Biochemist: The target is an anti-sigma factor antagonist from Sporosarcina: MADIEILDNGILVATLRGELDNHKANRIRTQISASIFTGQVRAVIWNLEGLGFMDSAGIGLILGRMRDLAPTGGETLILNPSTTMEKIFNFSGLGPNIRHCTVDMAIGEIGGVLHEQ

The starting minibinder is: MFVFFIYLKPGQKPLPKPKVDPYRPIFSTVLSEVDGKKLKMDFLIQGNKVLAIVKESEPVSVEDVVKKVKEVLKKEFGLEVESIEVVKEN

Computed backbone of the complex, before any changes:
């Protein structure tokens, strides 16, 4: 199950729970990709608190959306992965995107880390 | 459930899938079995690295799963394994 919330400042928060199969991953991919390409979304926060594991389809979902954001320099943060998921993300090159913090803190980080610094 | 970090021998490219976008990883699910025990194998193929997530229907040794994973990667994708790290077993 995934809960998606788009904030007024263009940050999308995706909260992932349980297992994410290929069908659910494809649905989420289409929704998020459309929001990025229309310019509605400029950054994505993946909230993984409470998610024990994510299969290769879920990891591909995250990687693909990072690619969708690349033309605008959009940020991606991955919050609170389990120890096992953190190893997987490091293996996949996503270590720099990991945070152990609340969603509110992550929202503040994106808003506080402006390109003007 | 098993999670493997797989390092491929240098210079290999997956053979069966057309590359629409060289930046995107290749996702594939293969259904296999060992001694009648069903295995669902999810692969994320990215350059010389493969993430493999294997879900077994019944208890199976990690040694048997590793052997089958190498076999499937070669047979289905033409990929030869350099080394495998077992990240999670059961």
């Amino acid at each position: 199950m995934a809960d998606i919330e788009i904030l007024d400042n263009g940050i999308l928060v995706a909260t992932l729970r349980g297992e994410l199969d290929n069908h659910k991953a494809n649905r989420i991919r289409t929704q998020i990709s459309a929001s990025i390409f229309t310019g509605q979304v400029r950054a994505v926060i993946w909230n993984l608190e409470g998610l024990g594991f994510m299969d290769s389809a879920g990891i591909g979902l995250i990687l693909g959306r990072m690619r969708d954001l690349a033309p605008t320099g959009g940020e991606t943060l991955i919050l609170n992965p389990s120890t096992t998921m953190e190893k997987i993300f490091n293996f996949s090159g996503l270590g720099p995107n990991i945070r152990h913090c609340t969603v509110d803190m992550a929202i503040g980080e994106i808003g506080g880390v402006l390109h003007e610094q | 459930m098993f999670v493997f970090f797989i390092y491929l021998k240098p210079g290999q490219k997956p053979l069966p899938k057309p590359k629409v976008d060289p930046y995107r990883p290749i996702f594939s699910t293969v259904l296999s079995e060992v001694d009648g025990k069903k295995l669902k194998m999810d692969f994320l193929i990215q350059g010389n690295k493969v993430l493999a997530i294997v879900k077994e229907s019944e208890p199976v040794s990690v040694e048997d799963v590793v052997k089958k994973v190498k076999e499937v990667l070669k047979k289905e994708f033409g990929l030869e394994v350099e080394s495998i790290e077992v990240v999670k077993e059961n």

Structural biologist: All structures and binding effects here are predictions from modelled interfaces, not measurements.

Biochemist: The binder's loop residue Phe27 rests on the target's Ser56, and its strand residue Asp42 lies near the target's Asp55. Does F27V/D42N damage the interface?

Structural biologist: No, predicted binding improves. Val27 still meets Ser56, Asn42 grazes Asp55 and Ser56, and the binder's Gln46 gains a hydrogen bond to the target's Ser92 backbone. Removing repulsion between the aspartates may help, though neither edit is isolated. This becomes the parent sequence.

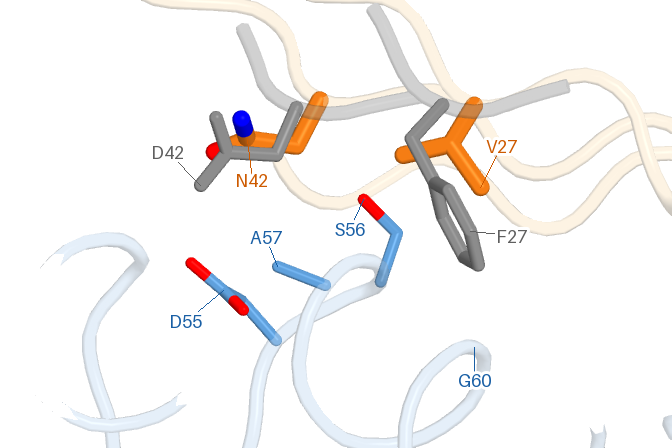
F27V/D42N beside the target's Asp55 and Ser56, with old side chains gray, new ones orange and target residues blue. The close-ups each come from a single predicted structure, whose polar contacts are dashed; the text goes by what most predictions agree on, which may be fewer bonds.

Biochemist: The binder's Lys49 lies against the target's Phe91 and hydrogen-bonds to its backbone. Is K49P better or worse than the parent sequence?

Structural biologist: Far worse, by prediction, with no reliable binding arrangement. Proline cannot donate a hydrogen bond and probably distorts the strand.

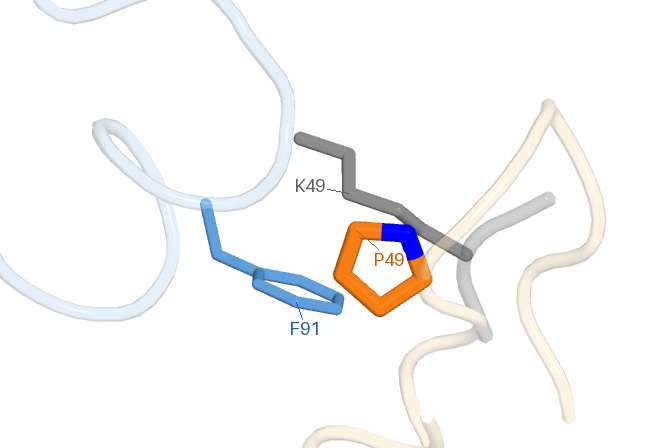
K49P overlaid on the earlier pose, beside the target's Phe91.

Biochemist: Phe5, on the binder's first strand, nestles against the target's Lys87, Ile88 and Phe91. Is F5Y a gain-of-affinity edit?

Structural biologist: No, predicted affinity falls sharply, and the model cannot place the binder confidently. This greasy site may have no room or partner for a hydroxyl.

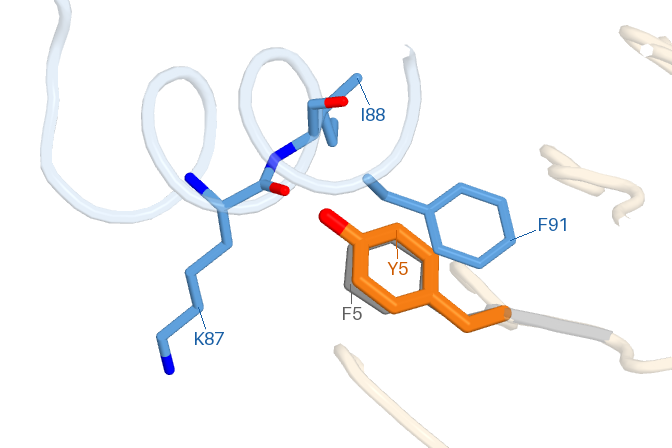
F5Y overlaid on the earlier pose, with the target's Lys87, Ile88 and Phe91.

Biochemist: The binder's Val3 contacts the target's Phe53 and Ile88, its Asp21 forms a salt bridge with Arg67, and its Leu44 meets Ser56 and Ile59. Would V3A/D21E/L44H be preferred?

Structural biologist: No, the parent sequence is predicted to bind much better. Ala3 only grazes Ile88, and Glu21 loses the salt bridge. His44 adds a hydrogen bond to Ser56, but the binder's Gln46 loses its own. The losses plausibly outweigh the gain.

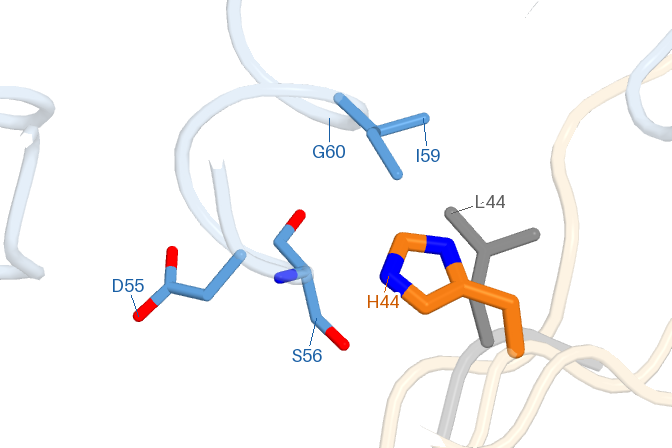
L44H near the target's Ser56 and Ile59.

Biochemist: Is F5W/R24M/P25I an upgrade or a downgrade? Besides Phe5, it replaces the binder's loop residues Arg24, near the target's Arg67, and Pro25, against its Leu63.

Structural biologist: A steep predicted downgrade, without a trustworthy pose. Tryptophan may crowd the site, but the loop edits could also be responsible.

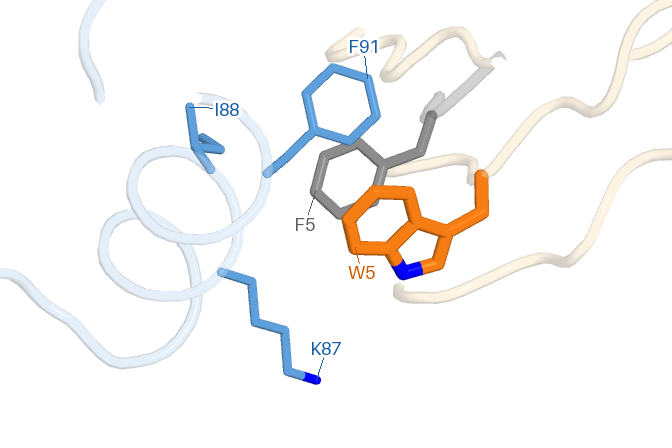
F5W with the target's Lys87, Ile88 and Phe91.

Biochemist: In that loop, Tyr23 leans on the target's Met66 and Arg67, and its backbone hydrogen-bonds to Arg67. Does Y23D hurt?

Structural biologist: No, it likely benefits binding, and joins the parent sequence. Asp23 has no lasting target contact, while the binder's Leu44 trades the target's Ser56 for Leu63. That hydrophobic pairing, or distant attraction to Arg67, might help, but the contacts give no clear explanation.

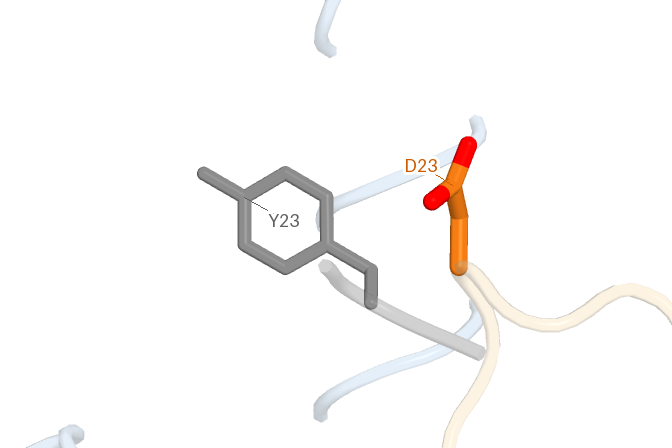
Y23D, with the old binder overlaid on the new pose and no target residue close enough to draw.

Biochemist: On the binder's third strand, Phe43 grazes the target's Ser56, and Gln46 touches and hydrogen-bonds to Ser92. Should I order F43S/Q46F?

Structural biologist: No, predicted binding drops heavily. Ser43 still grazes Ser56, and Phe46 reaches the target's Phe91 and Ser92 but cannot form the hydrogen bond. Losing Phe43 might also loosen the binder's fold.

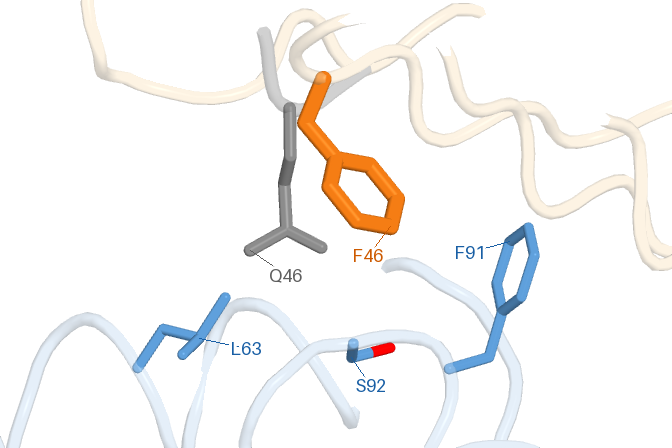
Q46F near the target's Leu63, Phe91 and Ser92.

Biochemist: Does F5I/L44N/Q46L raise affinity? It replaces the binder's Phe5 and Gln46, plus Leu44, which now contacts the target's Ile59 and Leu63.

Structural biologist: No, expected affinity is far lower, and no dependable pose emerges. An aromatic ring, a hydrophobic contact and a hydrogen bond donor disappear together, so any could matter.

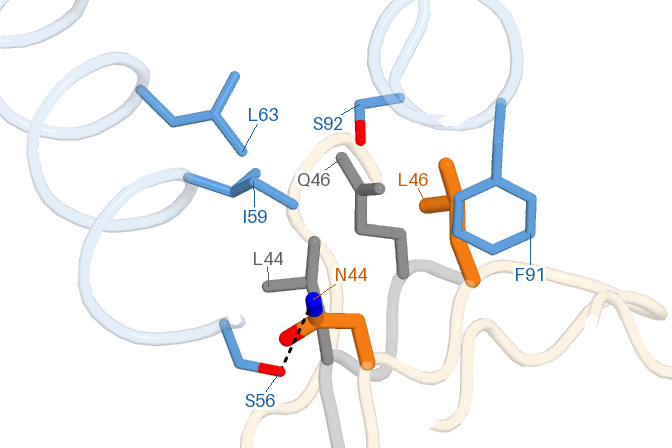
L44N/Q46L with the target's Ile59, Leu63, Phe91 and Ser92.

Biochemist: The binder's Met1 rests on the target's Phe53, and Gln46 still bonds to its Ser92. Would M1W/Q46I engage the target better?

Structural biologist: No, the parent sequence is predicted to bind better. Trp1 and Ile46 keep those neighbours, but the hydrogen bond goes, as does the binder's Val3 contact with Phe53. New polar contacts elsewhere apparently fail to compensate.

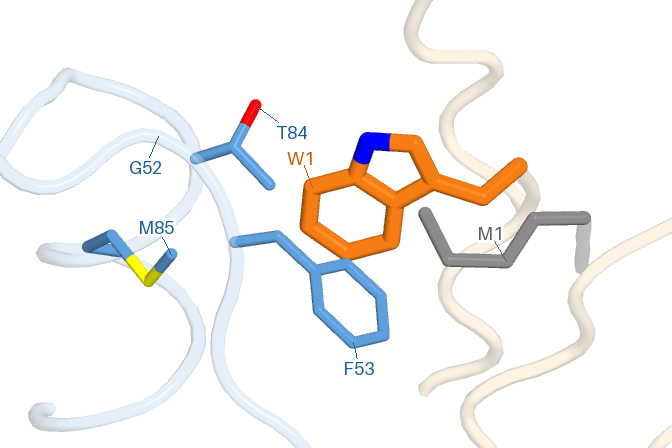
M1W near the target's Phe53, Thr84 and Met85.

Biochemist: The binder's Tyr7 lies against the target's Phe91, and its Arg24 against the like-charged Arg67. Upgrade or downgrade for Y7N/R24I?

Structural biologist: A large predicted downgrade. Ile24 touches Arg67 without repulsion, but Asn7 loses Phe91, and the binder's Gln46 leaves Ser92. I suspect the missing aromatic contact, though the edits are not separated.

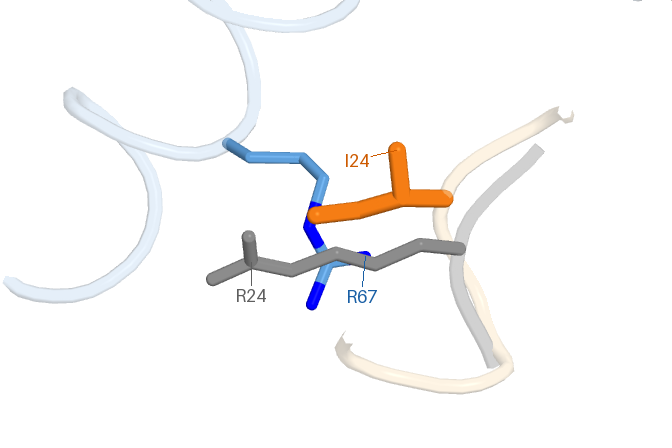
R24I beside the target's Arg67.

Biochemist: Does F5L alone damage the interface, where the binder's ring meets the target's Lys87, Ile88 and Phe91?

Structural biologist: Yes, predicted binding suffers greatly. Leu5 keeps only Phe91, and the binder's Gln46 loses Ser92. Together with F5Y, this suggests the site needs phenylalanine's broad, wholly nonpolar ring.

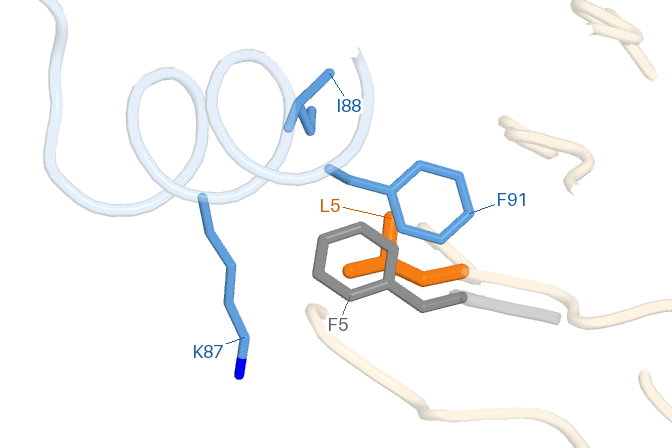
F5L with the target's Lys87, Ile88 and Phe91.

Biochemist: The binder's loop residue Leu15 makes no persistent target contact. Better or worse with L15K?

Structural biologist: Neither; predicted binding is about the same. Lys15 also stays clear of the target, which probably explains the tolerance. The parent sequence keeps leucine.

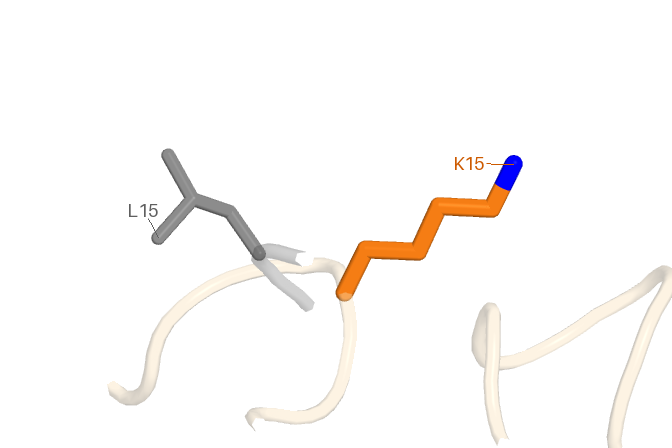
L15K, with the old binder overlaid on the new pose and no target residue within drawing range.

Biochemist: The binder's Met1 contacts the target's Phe53, its Pro25 now skims Leu63 and Arg67, and its Phe43 skims Ser56. Does M1I/P25N/F43N gain affinity?

Structural biologist: No, computed affinity falls a long way. Ile1 retains Phe53 and both asparagines touch only lightly, while the binder's Val27 and Leu44 lose Ser56 and Leu63, respectively. Both Phe43 replacements accompany large drops, hinting at a structural role, but neither stands alone.

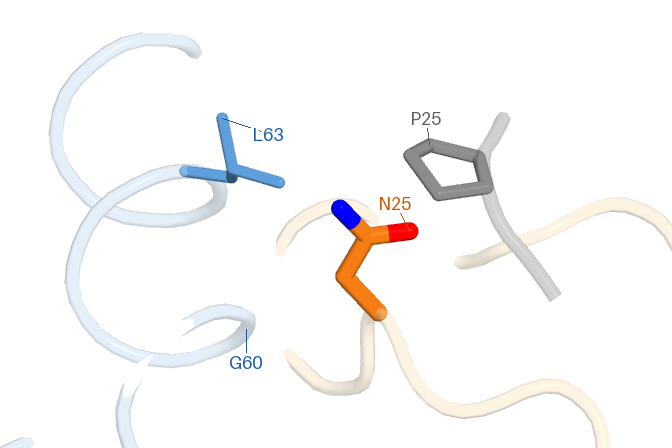
P25N near the target's Gly60 and Leu63, with the old binder overlaid on the new pose.

Biochemist: Leu51, on the binder's fourth strand, sits against the target's Ile88 and Phe91. Would L51P be preferred?

Structural biologist: No, the model strongly favors the parent sequence. Pro51 keeps both contacts, yet the binder's Gln46 and Lys49 lose their hydrogen bonds to the target backbone. Proline probably bends the sheet that positions them.

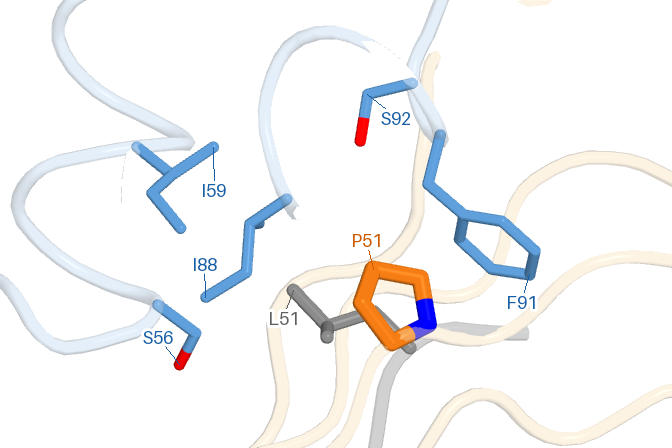
L51P among the target's Ile59, Ile88, Phe91 and Ser92.

Biochemist: Which way does R24M/P25N go? The binder's Arg24 presses on the target's Arg67, and Pro25 brushes Leu63 and Arg67.

Structural biologist: It is a predicted downgrade. Met24 merely grazes the target's Gly60, while Asn25 keeps proline's light contacts. Any relief from repulsion may be outweighed by lost packing or a floppier loop.

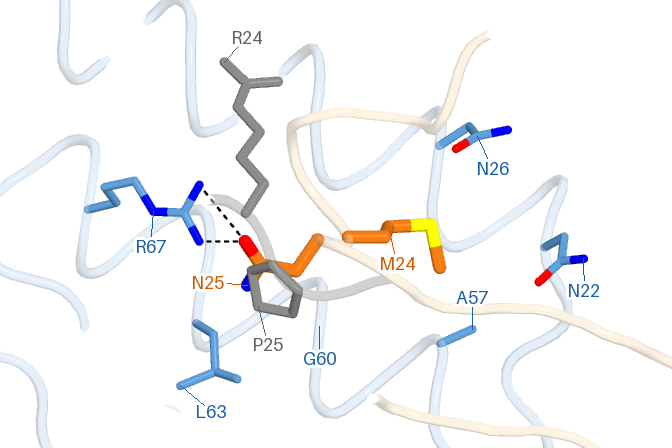
R24M/P25N near the target's Gly60, Leu63 and Arg67, with the old binder overlaid on the new pose.

Biochemist: The binder's Ile6 grazes the target's Phe91, its Ile26 has no stable contact, and its Val27 meets Ser56. Does I6V/I26G/V27F harm binding?

Structural biologist: No, predicted binding improves, making this the parent sequence. Val6 and Gly26 contribute no new contacts, but the pose shifts. The restored Phe27 covers the target's Ser56 and Ile59, and the binder's Arg24 leaves Arg67 to hydrogen-bond with Asn22 and Ser56. Glycine may let the loop rearrange, though credit belongs to the combination.

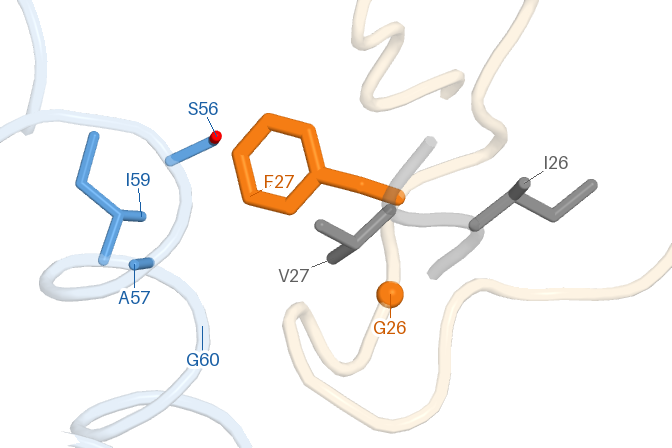
V27F/I26G near the target's Ser56, Ala57, Ile59 and Gly60.

Biochemist: The binder's Leu44 touches the target's Leu63, its Gln46 bonds to Ser92, and its Leu51 meets Ile88 and Phe91. Is L44Y/Q46F/L51F worth ordering?

Structural biologist: No, it is predicted to bind far worse. The rings keep those neighbours and Phe51 adds the target's Ile59, but the Ser92 hydrogen bond vanishes and the binder's Val3 loses Ile88. The added bulk may prevent close seating.

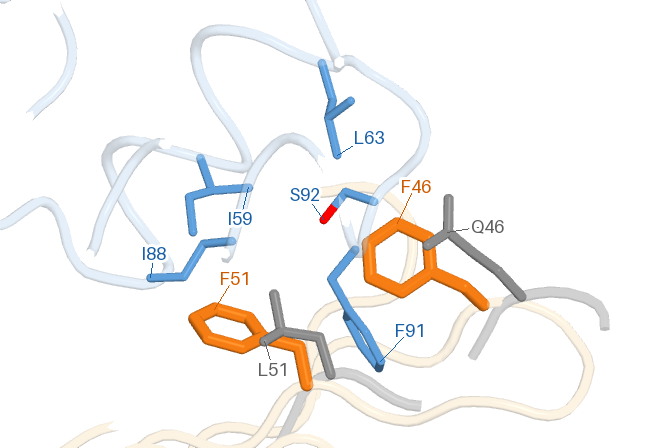
L51F/Q46F with the target's Ile59, Ile88, Phe91 and Ser92.

Biochemist: Which design comes out best?

Structural biologist: The one carrying I6V/Y23D/I26G/D42N, with Phe27 restored. It has a confidently modelled interface and is predicted to bind far better than the start: MFVFFVYLKPGQKPLPKPKVDPDRPGFSTVLSEVDGKKLKMNFLIQGNKVLAIVKESEPVSVEDVVKKVKEVLKKEFGLEVESIEVVKEN

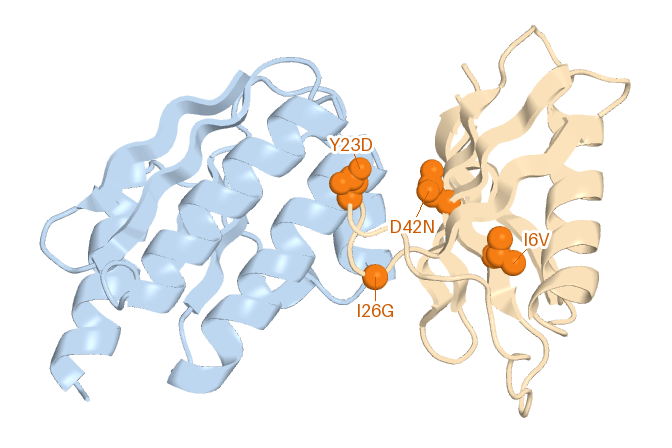
The final complex, with the target pale blue, the binder pale orange and side chains differing from the start as orange spheres.

Biochemist: So what does this target want?

Structural biologist: The predictions favor a close hydrophobic fit over the target's Phe53, Ile88 and Phe91, supplied by the binder's Met1, Val3, Phe5, Tyr7 and Leu51, with the clearest evidence for Phe5. They also favor hydrogen bond donors, the binder's Gln46 and Lys49, facing the target backbone at Ser92 and Phe91.

Along the target's helix from Ser56 to Leu63, they favor nonpolar cover from the binder's Pro25, Phe27 and Leu44, and hydrogen bonds from its Arg24 and neutral Asn42, with aspartate preferred to tyrosine at binder position 23. They disfavor proline at strand positions 49 and 51 and replacements for Phe5. Less certainly, since these changes come in combinations, they disfavor an acid facing the target's Asp55 and aromatic crowding at binder positions 44, 46 and 51.